The target is a bacterial HTH hxlR-type domain-containing protein, possibly a single domain of it: MLNANCPSREILKRITSRWGVLVLIALSNETLRFSALRRKIGGVSEKMLAQTLQNLEEDGFIERIAYPVVPPHVEYKLTPLGKEAQEQVEGLALWLEENLHRIMEKRQQRAAS

The starting binder is an antibody Fv: VH: EVQLVQSGAEVKKPGASVKVSCKASGYTFTDYFMHWVRQAPGQGLEWIGGIFPRTGKPVYRRKFQGRVTMTADTSTSTVYMELSSLRSEDTAVYYCAREFYFTPPNVWGQGTLVTVSS VL: DVQVTQSPSSLSASVGDRVTITCRSSQSVTFGDWMNGLSWYLHKPGKAPQLLIYEASDRASGVPDRFSGSGSGTDFTLTISSLQPEDFATYYCMQYLYGPFTFGQGTKVEIK

The predicted pose of the binder on its target:
Amino acid sequence: MLNANCPSREILKRITSRWGVLVLIALSNETLRFSALRRKIGGVSEKMLAQTLQNLEEDGFIERIAYPVVPPHVEYKLTPLGKEAQEQVEGLALWLEENLHRIMEKRQQRAAS
Amino acid sequence: EVQLVQSGAEVKKPGASVKVSCKASGYTFTDYFMHWVRQAPGQGLEWIGGIFPRTGKPVYRRKFQGRVTMTADTSTSTVYMELSSLRSEDTAVYYCAREFYFTPPNVWGQGTLVTVSS
Amino acid sequence: DVQVTQSPSSLSASVGDRVTITCRSSQSVTFGDWMNGLSWYLHKPGKAPQLLIYEASDRASGVPDRFSGSGSGTDFTLTISSLQPEDFATYYCMQYLYGPFTFGQGTKVEIK
Repeated sequence: MLNANCPSREILKRITSRWGVLVLIALSNETLRFSALRRKIGGVSEKMLAQTLQNLEEDGFIERIAYPVVPPHVEYKLTPLGKEAQEQVEGLALWLEENLHRIMEKRQQRAAS
Repeated sequence: EVQLVQSGAEVKKPGASVKVSCKASGYTFTDYFMHWVRQAPGQGLEWIGGIFPRTGKPVYRRKFQGRVTMTADTSTSTVYMELSSLRSEDTAVYYCAREFYFTPPNVWGQGTLVTVSS
Repeated sequence: DVQVTQSPSSLSASVGDRVTITCRSSQSVTFGDWMNGLSWYLHKPGKAPQLLIYEASDRASGVPDRFSGSGSGTDFTLTISSLQPEDFATYYCMQYLYGPFTFGQGTKVEIK
């Protein structure tokens, strides 16, 4: 029943990667085209963003929406499952932003001992 | 267009409080952290703290802990900073600035001059 | 708190000059490949600060390519390759890896 070793670790790695985290958060309340997503996140290469989107789409966390217009127009949004994952990932990211000083103080104390 | 529009200049006596507002437009207000930074005359920039509007949870620089309160009103897309027990050294221009996760503040308000004089 | 020290505190230069400003933090503000937590701002009197560089070397949207940044760990540099009349301002570095965020003292650039 529970096969915790293979697919869950790969999925965990993808959604907790730097760009996986930021893509999920950036799409939390918006449907965005590639360029707008890249601009919102900042600091991500086109290649890395494309790879991240492909991985998240394959895992079922985002969907790619092609609009029937000329020229073709593509956007990305969270799936319902993606929204669930995003809430967990953003909760952790926000907690880290609020508490990093506490963690780093402990690390400095240990290193100085 | 992304904009942060702050409330107007204030003149206060020592010991009073001031509340500065920062109204956001042109983006999803609850997706971004909002920071407050000040510059006293002849001095550099100093971070005061910030707030995440979705949760309403602030983080304050220790120097200001106990004197500053930050709140967010998601219905008006407005962040407030209230500074109490004002002293002359609190005379400064106060800026709001927004941040996406793990990035530096990238959009700034126009600034609000707060003058504290007896 | 992480102290951030800029040098020089001021400089005068002519249009077309190459300008270099340095920033040193009291501890590393680089965290692996996740974050190189040093940014540069331009600030003119009466105006809001403007983000120039983040992640030590990435230009913010709309920033001319004459502005470049470099560095990691504790040592960082902002370079203006050919100074323009609109570039006179005070420049600040800011570290954003640790809370609280801390700014350098500023470098005032005056154009003759």

Binder residues are marked HC (heavy chain) or LC (light chain) and numbered sequentially along each chain; unmarked residues belong to the target. All structures and binding changes come from computed predictions, not measurements.

The site is mostly helical. Hydrophobic residues, including Leu22, Ile25, Ala93, Leu94 and Met104, lie among acidic Glu90, Glu97 and Glu98 and basic Arg18 and Lys40. The starting design meets much of this surface with HC Phe100, Tyr101 and Phe102 in CDR-H3.

The first mutant changes HC aspartate 31 to tryptophan, LC glutamine 27 to threonine and LC leucine 97 to phenylalanine, and ranks far worse than the start. HC Asp31, in CDR-H1, forms a salt bridge with Lys40 and hydrogen bonds with Ser28 and Asn29, whereas the original LC residues only graze Gln108 and Leu100. Tryptophan cannot supply that salt bridge, making it a plausible cause, but the mutant cannot be placed reliably on the target.

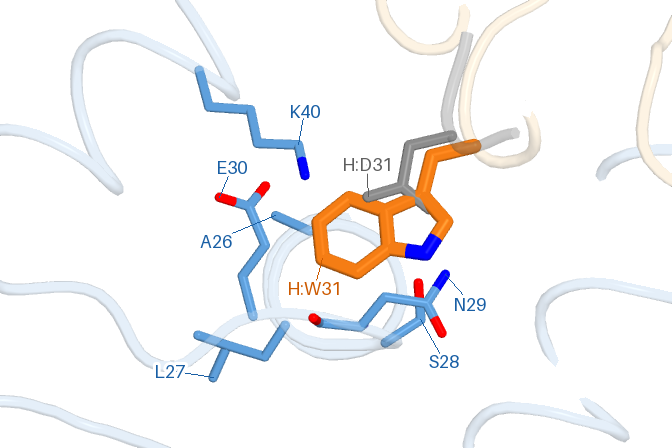
HC aspartate 31 (gray) to tryptophan (orange), overlaid on the earlier pose, with target residues including Ser28, Asn29 and Lys40 in blue. In every panel, a dashed line is a polar contact in that particular model; the text follows the consensus of the predictions, so the two can differ.

Changing HC aspartate 31 to serine, LC aspartate 33 to tyrosine and LC tryptophan 34 to methionine is expected to hurt greatly. The charge facing Lys40 again disappears, as does the CDR-L1 indole resting against Arg18, which LC Asp33 also brushes. With the new complex uncertain, these losses cannot be separated.

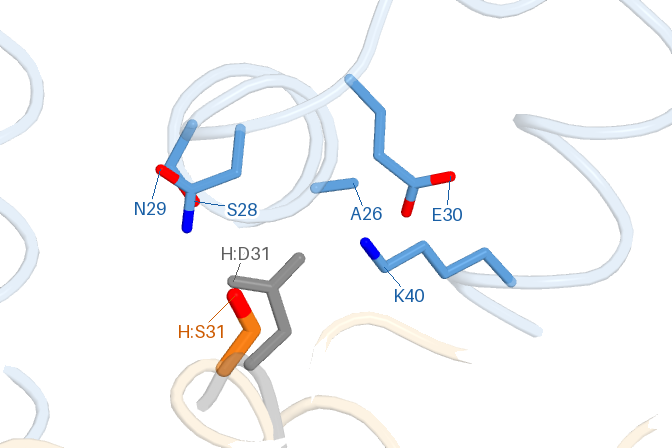
HC aspartate 31 to serine, overlaid on the earlier pose near Ser28, Asn29 and Lys40.

With HC phenylalanine 102 to valine, LC glutamine 27 to histidine and LC tyrosine 98 to phenylalanine, predicted affinity is far lower. HC Phe102 lies against Leu22, Ala93 and Glu97, and LC Tyr98 against Met104. Valine may be too small to replace the ring, although no dependable structure confirms this.

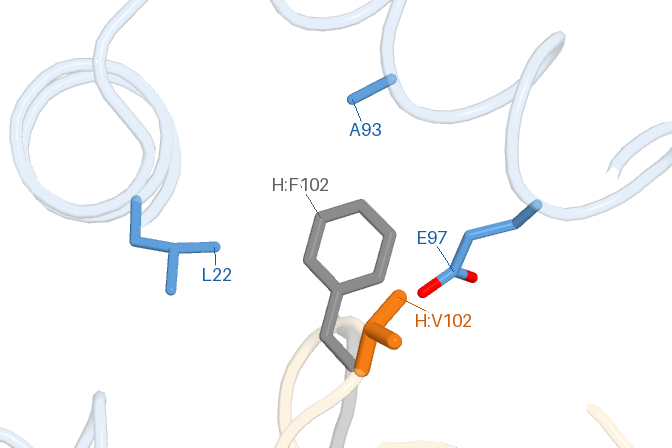
HC phenylalanine 102 to valine, with Leu22, Ala93 and Glu97.

LC methionine 35 to tyrosine, alone, ranks worse. The methionine skims Arg18, while tyrosine finds no lasting partner. Contacts appear elsewhere with Arg107 and Arg39, but the LC Trp34 backbone loses its hydrogen bond to Arg18, and some HC packing against Glu90 and Glu98 goes. The bulkier ring may shift how the binder sits.

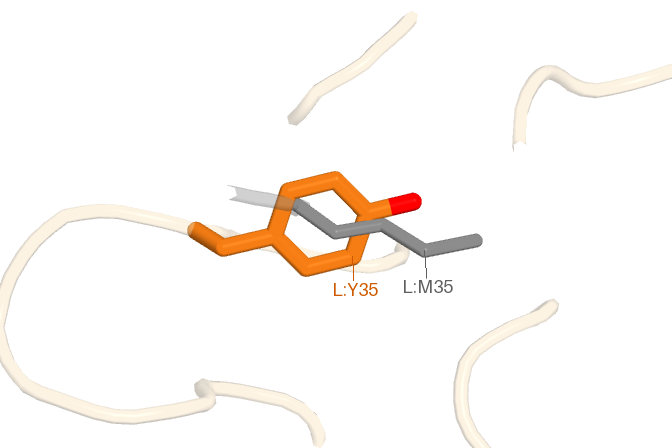
LC methionine 35 to tyrosine, with no target residue close enough to draw.

LC proline 100 to leucine is expected to give a stronger binder, which replaces the start as the running best. This CDR-L3 proline has no consistent target contact, and leucine just reaches His101. So light a contact explains little; releasing proline's backbone constraint may also matter.

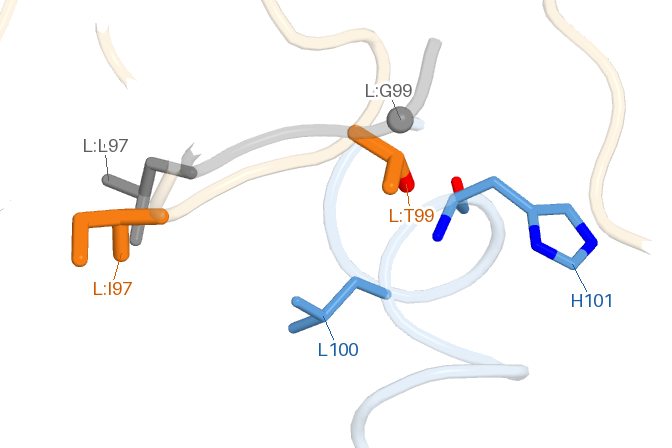
LC leucine 97 to isoleucine and LC glycine 99 to threonine, with Leu100 and His101.

That pair of mutations, LC leucine 97 to isoleucine and LC glycine 99 to threonine, belongs with HC arginine 54 to serine in a mutant made from the start, just before the proline mutation. It ranks about level with the start and is not kept. Both LC positions retain their faint contacts with Leu100 and His101, while HC 54 loses its salt bridge to Glu90, suggesting that this pairing is dispensable or its loss offset. The design carried forward therefore differs from the start only at LC 100.

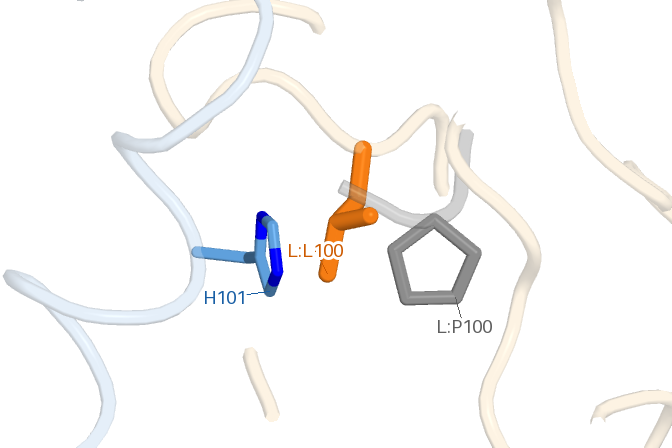
LC proline 100 to leucine, with His101.

On the LC Leu100 background, HC phenylalanine 52 to leucine, HC lysine 57 to asparagine and LC tryptophan 34 to glutamate lower predicted affinity. HC Leu52 still meets Leu94, but asparagine gives up the lysine's salt bridge to Glu98. Despite its complementary charge, LC Glu34 does not engage Arg18 as tryptophan does. Either loss could contribute.

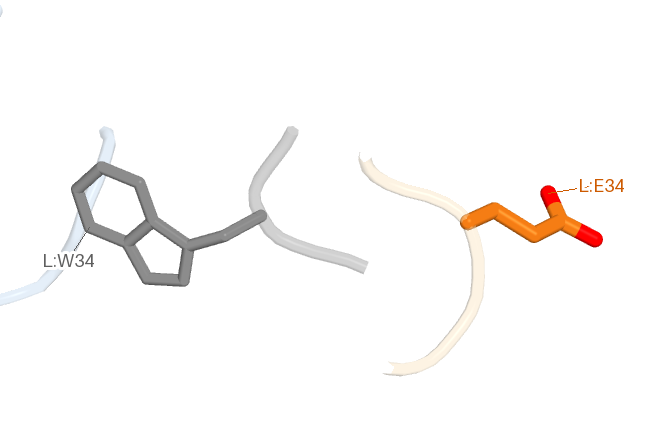
LC tryptophan 34 to glutamate, with the old binder overlaid on the new pose and no target residue near enough to draw.

LC methionine 35 to tyrosine, now tried alone on this running best, again ranks worse. Tyrosine makes no stable contact, LC Trp34 loses both packing and hydrogen bonding with Arg18, and LC Tyr54 loses its packing against Gly42. New CDR-L1 contacts with Met104, Arg107 and Gln108 apparently fail to compensate.

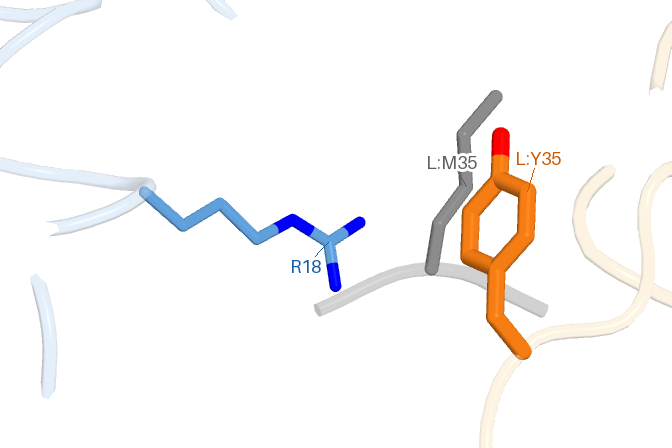
LC methionine 35 to tyrosine, with Arg18.

After HC phenylalanine 100 to methionine, LC tryptophan 34 to aspartate and LC methionine 35 to arginine, computed binding goes down sharply. HC Phe100 spans Leu22, Ile25, Ala26, Lys40 and Ile41, a largely nonpolar patch suited to a broad ring. Losing that ring and the indole at Arg18 is a likely cost, though the mutant's placement is unresolved.

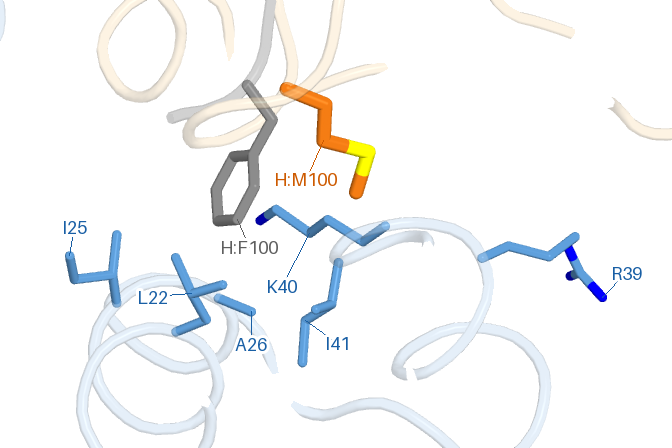
HC phenylalanine 100 to methionine, overlaid on the earlier pose near Leu22, Ile25, Ala26, Lys40 and Ile41.

LC aspartate 33 to arginine, LC leucine 97 to valine and LC tyrosine 98 to leucine leave predicted affinity about unchanged and are not kept. A marginal Arg18 contact disappears, valine still grazes Leu100, and leucine takes over against Met104, which seems not to require an aromatic partner.

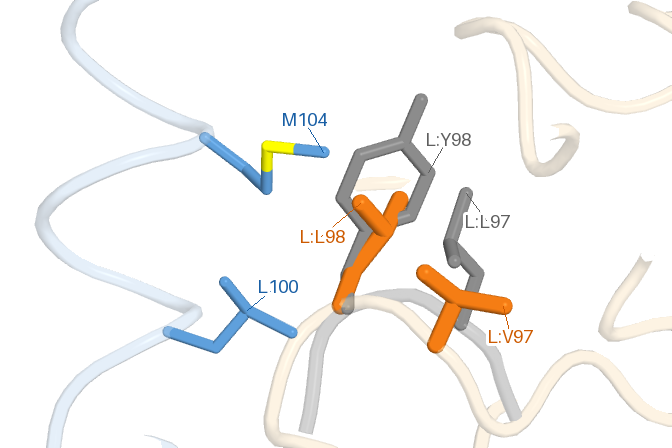
LC tyrosine 98 to leucine and LC leucine 97 to valine, with Leu100 and Met104.

Together, HC glutamate 99 to arginine, LC methionine 35 to tyrosine and LC tyrosine 98 to phenylalanine are expected to help, and all enter the running best. HC Glu99 holds a negative charge near Glu97; arginine turns that repulsion into a salt bridge. LC Phe98 stays against Met104, LC Tyr35 brushes Arg18, and contacts form elsewhere with Glu30, Leu22 and Arg107. Since LC Tyr35 alone ranks worse, the charge reversal is a plausible explanation, but no mutant isolates it.

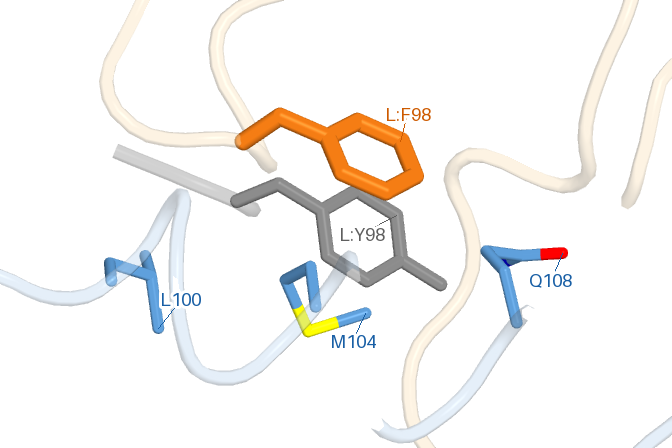
LC tyrosine 98 to phenylalanine, with Leu100, Met104 and Gln108.

The mutant combining HC aspartate 31 to leucine, HC phenylalanine 102 to arginine and LC phenylalanine 98 to asparagine is expected to be a much weaker binder. HC Leu31 touches Ser28 but forfeits the Lys40 salt bridge, and LC Asn98 trades Met104 for His101. HC Arg102 leaves Leu22, Ala93 and Leu96 for Trp19 and Gly42, bringing positive charge near Arg18, which loses its salt bridge with LC Glu55. Poorer packing and charge matching probably both contribute.

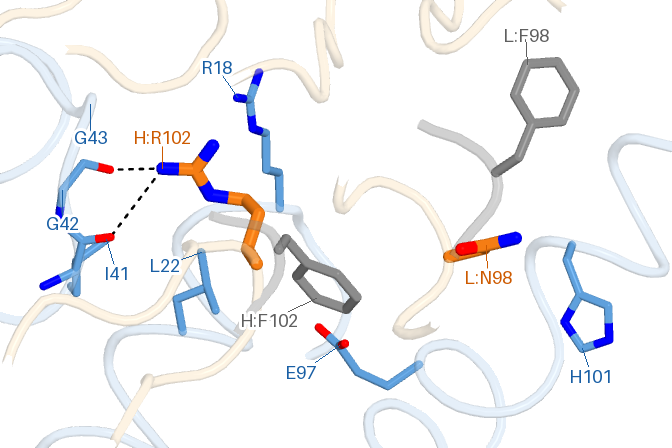
HC phenylalanine 102 to arginine and LC phenylalanine 98 to asparagine, with Arg18, Leu22, Gly42, Glu97 and His101.

HC phenylalanine 52 to tyrosine ranks about the same and is not carried forward. The CDR-H2 ring remains against Leu94 and adds a hydrogen bond to Glu90, which perhaps only repays the cost of displacing water.

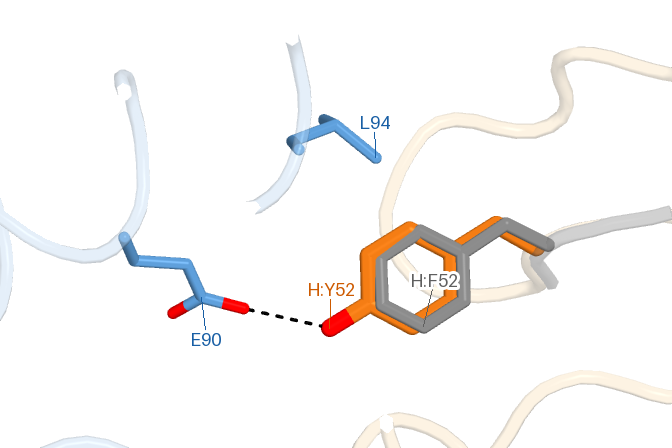
HC phenylalanine 52 to tyrosine, with Glu90 and Leu94.

With HC phenylalanine 52 to histidine, HC threonine 55 to serine and LC leucine 97 to glycine, computed binding goes up, giving a new running best. Histidine preserves the Leu94 contact. Where threonine only skims Leu94, serine settles against it and hydrogen bonds to Glu98, while HC Arg54 gains packing with Glu90 and Leu94. Glycine surrenders a Met104 contact, and contacts with Glu30 and Arg107 lapse elsewhere. A closer CDR-H2 fit may outweigh these losses, although the mutations' individual effects are unknown.

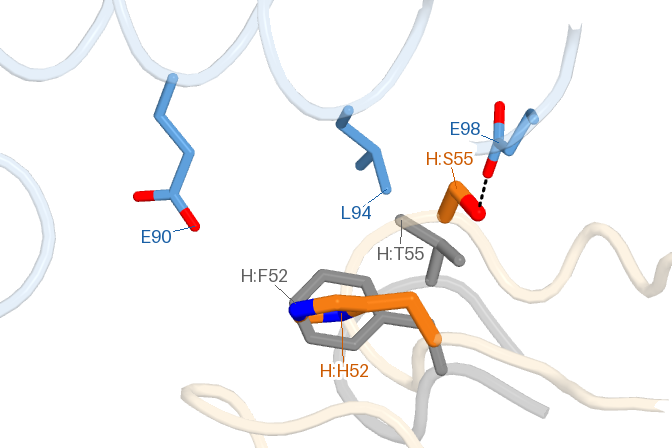
HC phenylalanine 52 to histidine and HC threonine 55 to serine, with Glu90, Leu94 and Glu98.

This mutant is the overall best and ranks far better than the start. It carries HC His52, Ser55 and Arg99 with LC Tyr35, Gly97, Phe98 and Leu100: VH: EVQLVQSGAEVKKPGASVKVSCKASGYTFTDYFMHWVRQAPGQGLEWIGGIHPRSGKPVYRRKFQGRVTMTADTSTSTVYMELSSLRSEDTAVYYCARRFYFTPPNVWGQGTLVTVSS VL: DVQVTQSPSSLSASVGDRVTITCRSSQSVTFGDWYNGLSWYLHKPGKAPQLLIYEASDRASGVPDRFSGSGSGTDFTLTISSLQPEDFATYYCMQYGFGLFTFGQGTKVEIK

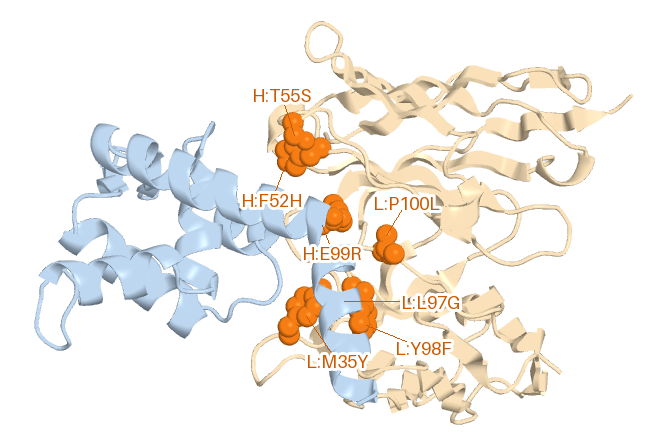
The final complex, with the target pale blue, the binder pale orange and side chains differing from the start as orange spheres.

The predictions favor an aromatic core at HC 100 to 102, covering the hydrophobic surface around Leu22, Ile25, Ala93 and Leu94. Around it they favor complementary charges: HC Asp31 at Lys40, HC Arg99 at Glu97 and LC Glu55 at Arg18. The best design also keeps LC Trp34 against Arg18 and offers a small hydroxyl side chain at HC 55 to Glu98, a hydrophobic one at LC 98 to Met104, and leucine at LC 100 to His101. HC 52 and LC 97 appear tolerant. The changes to avoid, judged mostly from combined mutations, are removing the CDR-H3 rings, HC Asp31 or LC Trp34, placing like charges beside Glu97 or Arg18, and introducing LC Tyr35 on its own.